The starting design is a 63-residue minibinder that lays its first helix across a largely helical surface of its target, a bacterial DNA-binding transcriptional regulator of the ArsR family.

Target sequence: MTPSLSAPTEVGGLHRCAEQGPEESRPAEARDRLLRAEEASRLADLFRLLGDPTRAQLLYALLESGELCVCDLASVVEVTDTAVSHALRLLRTAGIVTSRRSGRMIYYRLADAHVRMLLDLSREHLRHELPRHEHFTAYPVEGA

Starting binder: SPEVRAVIGAMIMATARYIAAQLDPDISPEEKAEIRRRFDEDERAFKEWLRERGLLHRFRYFQ

This is the structural model for those sequences.
């Protein structure tokens, strides 16, 4: 189920009266909002694939440059060609990147625009998730 | 802002769920098309939400 970005109906079909138990605390309603097992497995696999620093750096390099070969990726990310080739194989097998051959060179790019969207969203979210103070603060964090 | 952070977080989850579904070989092409259609609606709503707040330019995806 994809969360709607439009304002959800606050009082939907659950009830309209003054009875306001703890929202989302009842087991049946919480279960309806949980990911189904198949979807949770797919999502976990995607996040496990993306949860590697080298693979993340390669993906952001491709996001910024469009299409790069192994040598260029190794140079930009400052890792060995072997590490790059291994990471790209995993990403290609999973469908996150695609490749094309041109002569003796193999060039890689992000497989579609939605991977780009995920990467953009994640980077912007991190900029909002890094408060200047990480303790009980007398001041709200920015945007609170 | 906490509202912006929450909306971006929700869109991250929606986008990740979309990608994961599209990569699943066990999901039929017909179901994938429906998932794409629904995601397109969420994407349009998010784009408009960003535009209303002057944030659209921060996302190269919408350029």
């Amino acid at each position: 189920m994809t969360p709607s970005l439009s304002a959800p109906t606050e009082v939907g079909g659950l009830h309209r009266c003054a009875e306001q138990g703890p929202e989302e605390s009842r087991p049946a309603e919480a279960r309806d909002r949980l990911l189904r097992a198949e979807e949770a497995s797919r999502l976990a696999d995607l996040f496990r694939l993306l949860g590697d620093p080298t693979r993340a750096q390669l993906l952001y390099a491709l996001l910024e440059s469009g299409e790069l070969c192994v040598c260029d990726l190794a140079s930009v990310v400052e890792v060995t060609d072997t590490a790059v080739s291994h990471a790209l194989r995993l990403l290609r097998t999973a469908g996150i990147v695609t490749s094309r051959r041109s002569g003796r060179m193999i060039y890689y790019r992000l497989a579609d625009a939605h991977v780009r969207m995920l990467l953009d969203l994640s980077r912007e979210h991190l900029r909002h998730e890094l408060p200047r103070h990480e303790h009980f603060t007398a001041y709200p964090v920015e945007g609170a | 802002s906490p509202e912006v952070r929450a909306v971006i977080g929700a869109m991250i989850m929606a986008t990740a769920r979309y990608i994961a579904a599209q990569l699943d070989p066990d999901i039929s092409p017909e179901e994938k098309a429906e998932i794409r259609r629904r995601f397109d609606e969420d994407e349009r709503a998010f784009k408009e939400w960003l535009r209303e707040r002057g944030l659209l330019h921060r996302f190269r995806y919408f350029q």

The first helix meets the target's Leu43, Leu46, Phe47, Met117, Leu118 and Leu121, while the second helix and C-terminal tail add contacts between target Ala113 and Glu124. All structures and binding effects here are computed predictions, with no experimental measurement behind them.

## Round 1: Position 58

Lysine in place of Arg58 leaves the modelled interaction about the same. This tail residue still lies against target Glu124 but loses the salt bridge, which seems to contribute little here. The starting design remains the current lead.

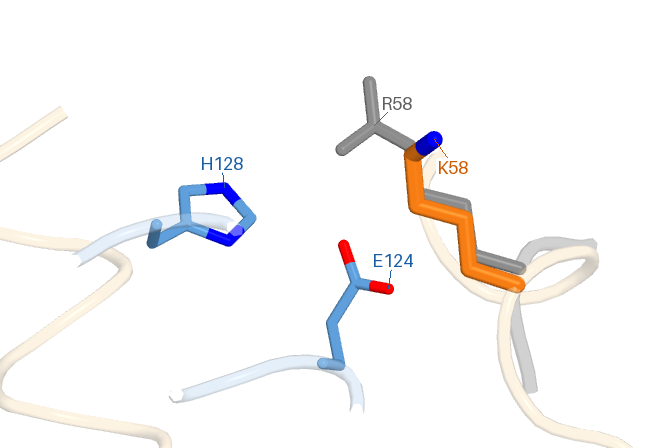
Lysine (orange) in place of Arg58 (gray), with target Glu124 and His128 (blue). These views use one predicted model apiece and draw its polar contacts as dashes; the text follows the consensus of the predictions, so the two can differ.

## Round 2: Position 27

With leucine in place of Ile27, predicted binding is essentially unchanged. The loop isoleucine only grazes target Arg42, and leucine finds no lasting partner. Binder Arg17 also stops packing against target Glu39. The substitution is not kept.

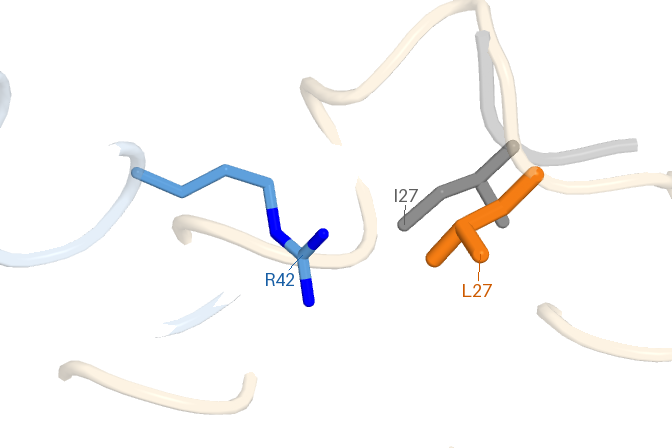
Leucine in place of Ile27, with target Arg42.

## Round 3: Position 17

Isoleucine in place of Arg17 makes no real difference to the modelled interaction and is set aside. This first-helix position gives up its packing and salt bridge with target Glu39 but retains target Leu35 and Leu43, while binder Tyr61 gains packing against target Asp120. The charge appears dispensable.

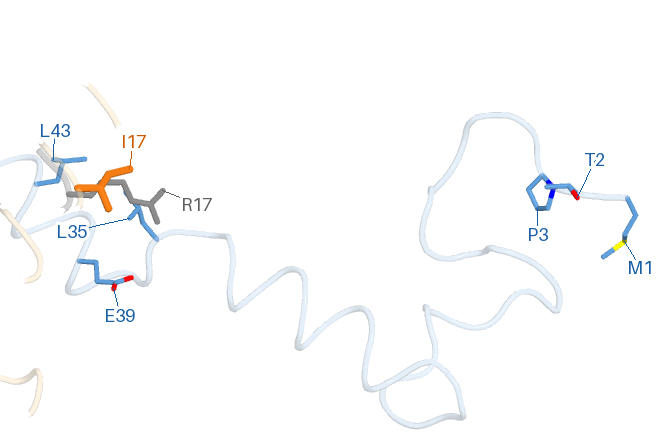
Isoleucine in place of Arg17, with target Leu35, Glu39 and Leu43.

## Round 4: Positions 13, 17 and 57

With isoleucine in place of Met13, leucine in place of Arg17 and lysine in place of His57, the modelled interaction gets stronger. Where Met13 only brushes target Leu43, Ile13 settles against target Phe47. Leu17 keeps the target's Leu35 and Leu43 without the Glu39 salt bridge, and binder Tyr61 again gains packing against target Asp120. Loop position 57 has no stable target contact either way.

Better hydrophobic packing along the first helix is a plausible cause, though no single substitution can take the credit. All three enter the current lead.

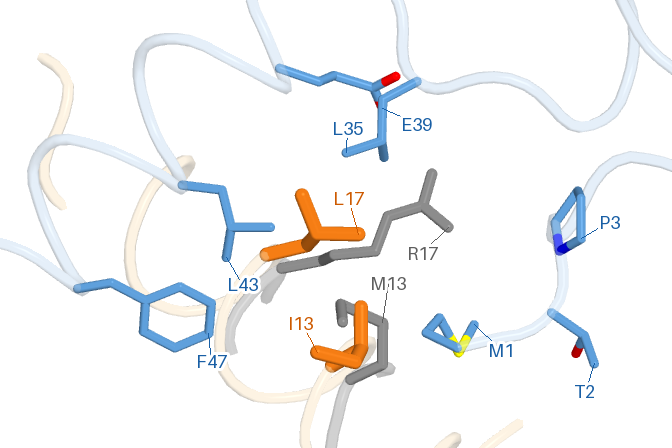
Leucine in place of Arg17 and isoleucine in place of Met13, with target Leu35, Glu39, Leu43 and Phe47.

## Round 5: Position 19

Threonine in place of Ile19 makes the modelled interaction much weaker. From the first helix, isoleucine reaches the target's Leu46, His114, Val115 and Leu118, whereas threonine keeps only Leu46. A smaller, polar side chain probably leaves this mostly nonpolar pocket underfilled, and Ile19 stays.

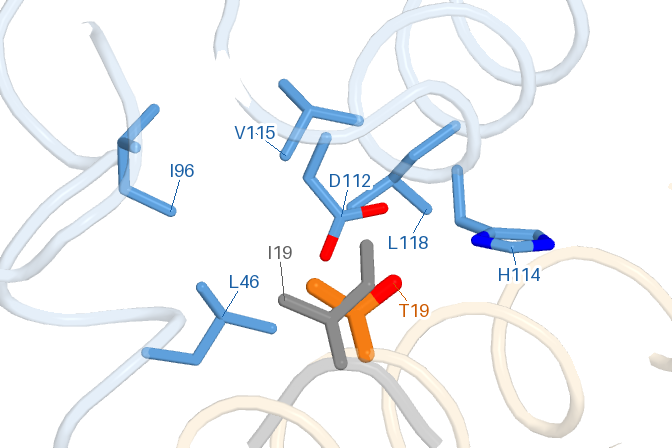
Threonine in place of Ile19, with target Leu46, His114, Val115 and Leu118.

## Round 6: Position 19 again

With methionine in place of Ile19, the modelled interaction weakens sharply. Methionine reaches the same target residues, but the binder shifts. Taken with threonine, this suggests that the pocket needs isoleucine's branched shape as well as its hydrophobicity. The current lead stands.

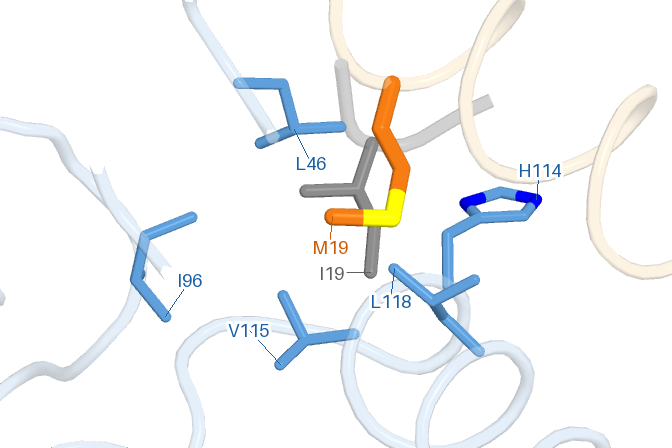
Methionine in place of Ile19, with target Leu46, His114, Val115 and Leu118.

## Round 7: Position 20

Tryptophan in place of Ala20 gives a far weaker modelled interaction and is dropped. Alanine rests against target Arg42, and tryptophan adds the target's Glu39, Leu43 and Leu46. More contact need not mean a better fit: the helix probably lies too close here to accommodate an indole comfortably.

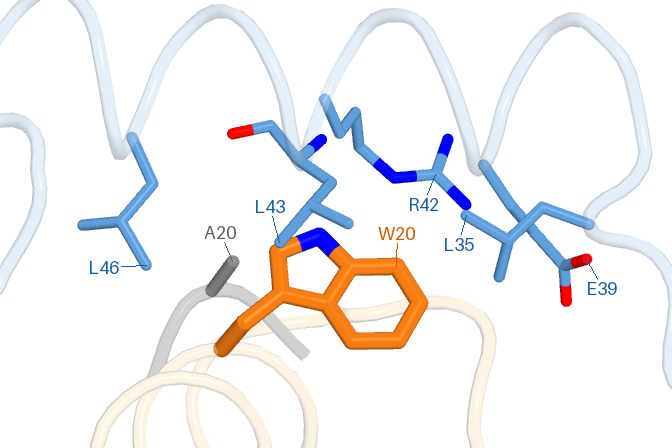
Tryptophan in place of Ala20, with target Glu39, Arg42, Leu43 and Leu46.

## Round 8: Positions 15, 21 and 60

Arginine in place of Thr15, tryptophan in place of Ala21 and serine in place of Arg60 together weaken the modelled interaction greatly. In the current lead, Thr15 sits against target Met117 and Leu118, Ala21 skims target Arg42, and Arg60 makes a salt bridge to target Glu64 and a backbone hydrogen bond to target Asp120.

The variant cannot be placed reliably, so its contacts are unknown. Burying a charge at position 15 or losing the salt bridge could each hurt. None of the substitutions is kept.

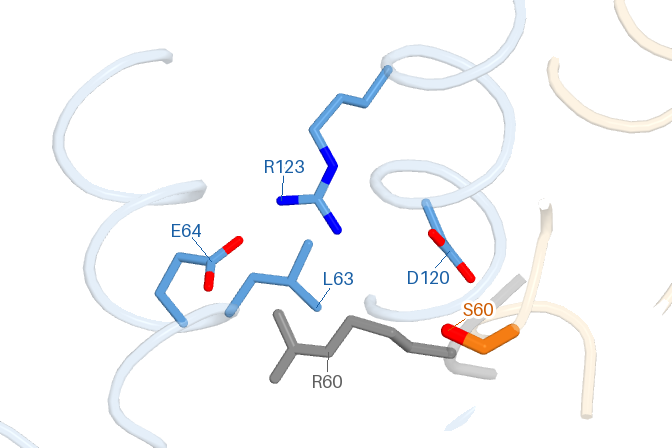
Serine in place of Arg60, with the variant overlaid on the earlier pose beside target Glu64, Asp120 and Arg123.

## Round 9: Position 15

Valine in place of Thr15 strengthens the modelled interaction and joins the current lead. It holds on to target Met117 and Leu118 and adds target His114. Valine has nearly the same shape as threonine, with a methyl for the hydroxyl, which likely suits this greasy patch better.

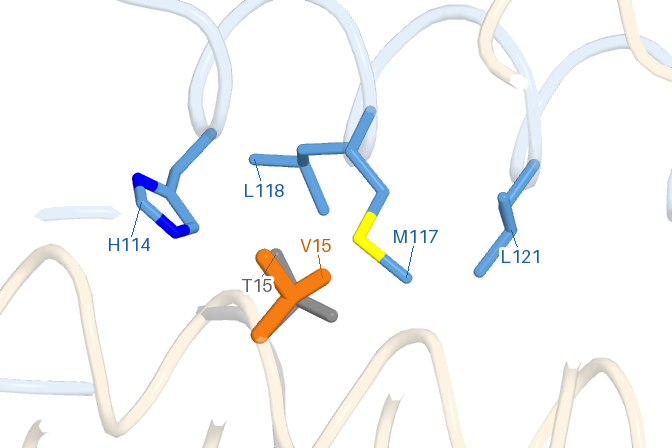
Valine in place of Thr15, with target His114, Met117, Leu118 and Leu121.

## Round 10: Position 9

With serine in place of Gly9, the modelled interaction holds level. Glycine hardly reaches target His125, while serine hydrogen-bonds to it. However, binder Arg5 loses its backbone hydrogen bond to that histidine, and binder Ile12 comes off target Ser122. The changes may simply cancel, and Gly9 stays.

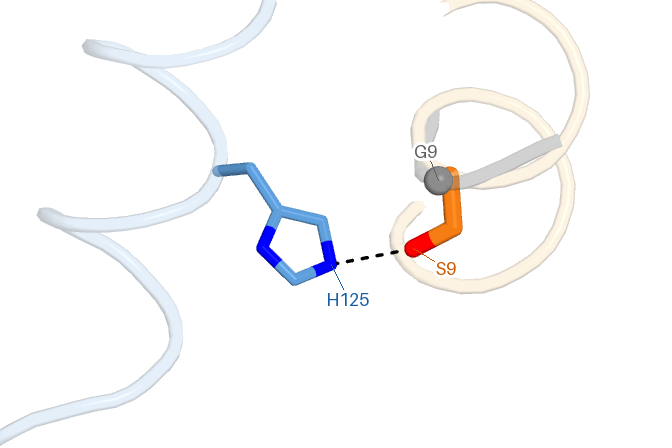
Serine in place of Gly9, with target His125.

## Round 11: Position 17 again

Aspartate in place of Leu17 weakens the modelled interaction. It retains target Leu43 but loses target Leu35, and binder Ile27 no longer rests against target Arg42. A short carboxylate is probably ill suited to these leucines and the nearby target Glu39. Leu17 remains.

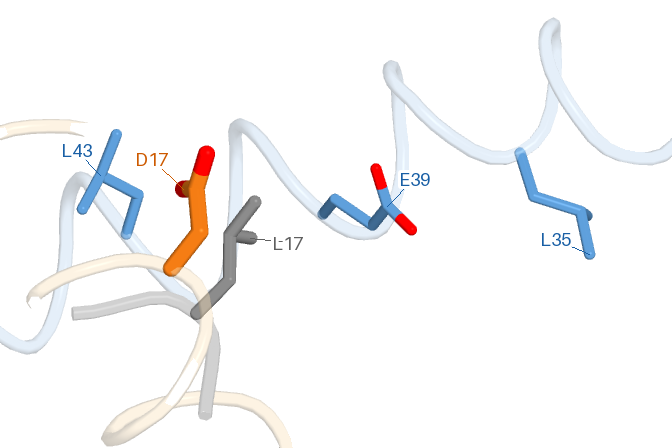
Aspartate in place of Leu17, with target Leu35, Glu39 and Leu43.

## Round 12: Positions 9, 17 and 39

Combining arginine in place of Gly9, phenylalanine in place of Leu17 and histidine in place of Phe39 leaves the modelled interaction much weaker. Arg9, like glycine, only grazes target His125. Phe17 trades the target's Leu35 and Leu43 for Glu39, and His39, on the binder's second helix, keeps target His114 but loses target Met117.

The binder also moves, and its Arg5 loses the backbone hydrogen bond to target His125. Lost hydrophobic packing may be responsible, though the effects cannot be separated. The set is discarded.

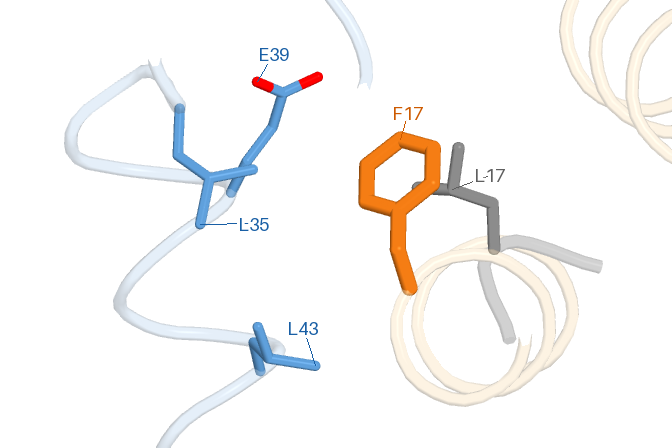
Phenylalanine in place of Leu17, with target Leu35, Glu39 and Leu43.

## Round 13: Position 11

Arginine in place of Met11 brings a large drop in predicted binding. Methionine spans target Met117 and Leu121, while arginine holds only Leu121. Binder Val15, Phe39 and Tyr61 lose packing against target His114, Met117 and Asp120, respectively, and new contacts from binder Val4, Val15 and Phe62 do not compensate. The charge likely unsettles a hydrophobic cluster, and Met11 stays.

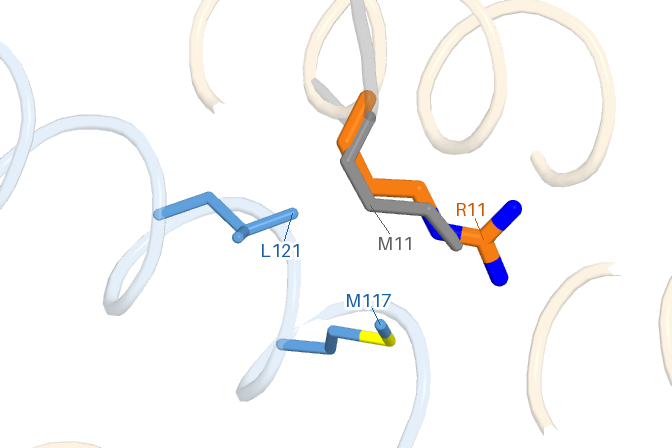
Arginine in place of Met11, with target Met117 and Leu121.

## Round 14: Position 21

With leucine in place of Ala21, the modelled interaction gets stronger, and the variant becomes the current lead. This first-helix position exchanges a glancing contact with target Arg42 for one with target Glu39. The binder shifts, and its Ile8 and Ile27 lose packing against target Leu121 and Arg42, respectively. These contacts do not explain the gain.

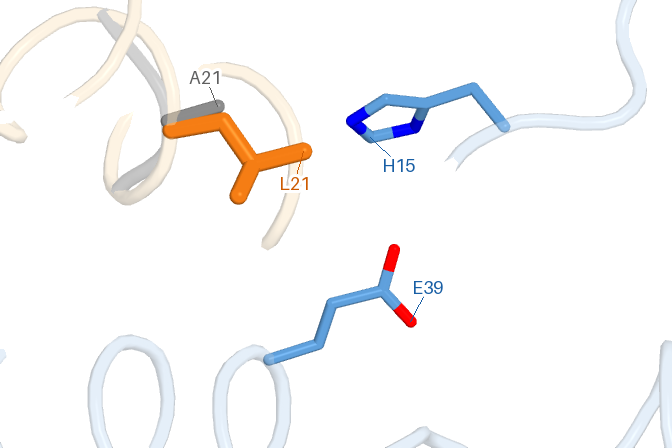
Leucine in place of Ala21, with the old binder overlaid on the new pose beside target His15 and Glu39.

## Round 15: Positions 17, 23 and 58

Isoleucine in place of both Leu17 and Leu23, with lysine in place of Arg58, makes the modelled interaction far weaker. Ile17 keeps target Leu35 and Leu43 but misses target Glu39, which Leu17 now reaches. Leu23 sits against target Gly95, whereas Ile23 merely skims it and its neighbours. Lys58 gives up a salt bridge to target Glu124 and a hydrogen bond to target His128. Several small losses may be adding up, and nothing carries forward.

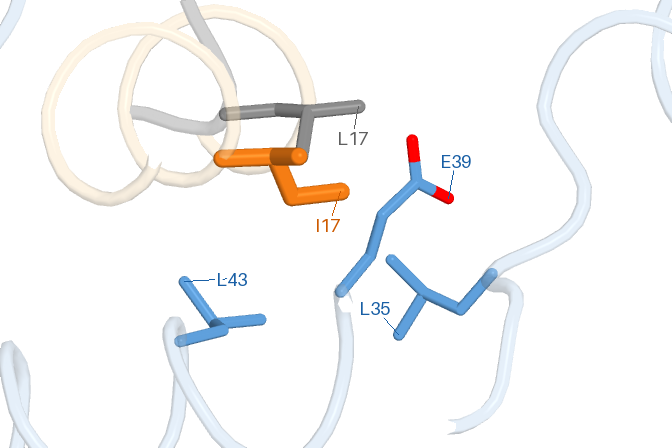
Isoleucine in place of Leu17, with target Leu35, Glu39 and Leu43.

## Round 16: Position 23

Threonine in place of Leu23 yields a weaker modelled interaction. Packing against target Gly95 gives way to faint contact with the target's Arg42, Ala94 and Gly95, although binder Ile8 regains target Leu121. Threonine seems too short to cover this target loop from the end of the first helix. Leu23 is retained.

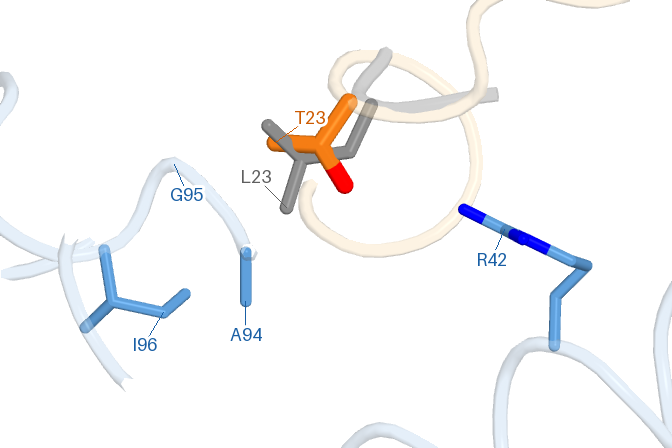
Threonine in place of Leu23, with target Arg42, Ala94, Gly95 and Ile96.

## Round 17: Positions 38, 58 and 62

Tyrosine in place of Arg38, valine in place of Arg58 and leucine in place of Phe62 leave predicted binding much as it was. Position 38 stays clear of the target. Val58 touches target Glu124 without arginine's polar bonds, and Leu62 packs against target Met117, which phenylalanine only brushes.

As the binder shifts, its Ile8, Glu43 and Phe59 gain contacts, while its Tyr61 leaves target Ala113 and Met117. Gains and losses apparently balance, and the current lead stands.

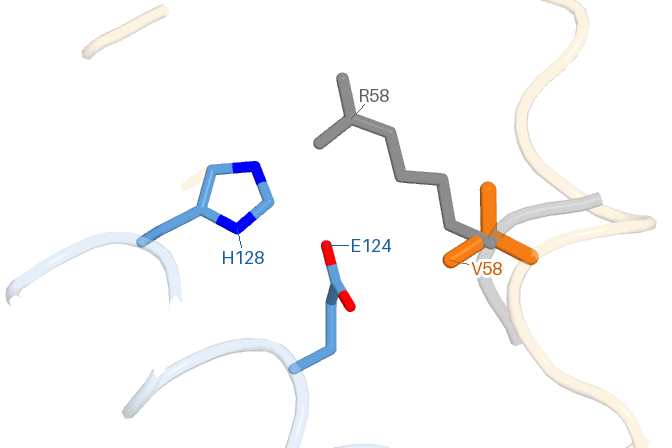
Valine in place of Arg58, with target Glu124 and His128.

## Round 18: Position 39

With leucine in place of Phe39, the modelled interaction gets weaker. Leucine keeps target His114 but loses target Met117, as histidine did. Binder Arg58 also loses its hydrogen bond to target His128, though binder Leu21 gains packing against target Glu39. The phenyl ring probably supplies the reach to span both partners, and it stays.

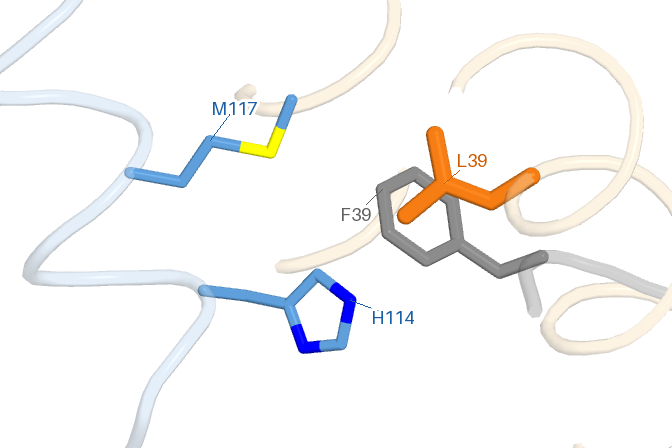
Leucine in place of Phe39, with target His114 and Met117.

## What the predictions favor

The best design is the lead from round 14, carrying Ile13, Val15, Leu17, Leu21 and Lys57. Its modelled interaction is far stronger than the starting design's, and its interface is confidently predicted.

Final binder: SPEVRAVIGAMIIAVALYIALQLDPDISPEEKAEIRRRFDEDERAFKEWLRERGLLKRFRYFQ

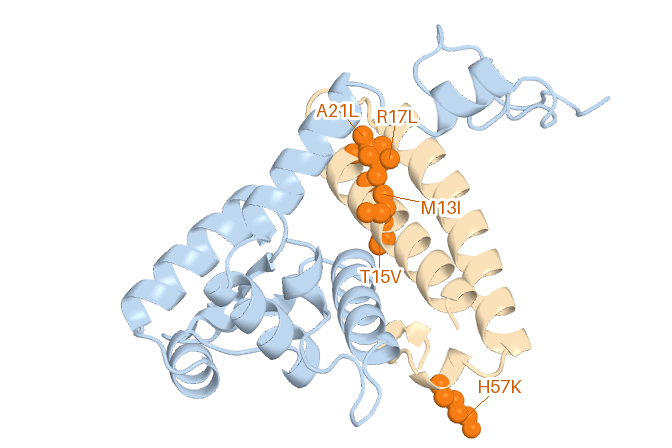
The final complex, with the target pale blue, the binder pale orange and side chains that differ from the start as orange spheres.

The predictions favor a closely fitted hydrophobic face on the binder's first helix. Ile19 fills the pocket formed by target Leu46, His114, Val115 and Leu118, while binder Met11, Val15 and the second helix's Phe39 surround target Met117. Binder Ile13 and Leu17 extend the face to target Phe47, Leu35 and Leu43, and binder Leu23 covers target Gly95. Small alanine suits binder position 20, and leucine is preferred at 21 for reasons that remain unclear.

Around this core, binder Arg5, Asp24, Arg58 and Arg60 pair with target Glu129, Arg42, Glu124 and Glu64, respectively, although the bridge from position 58 can be lost with little predicted cost. In the binder, the models argue against arginine at 11, aspartate at 17, threonine at 15, 19 or 23, a flexible methionine at 19, great bulk at 20 and a smaller side chain at 39.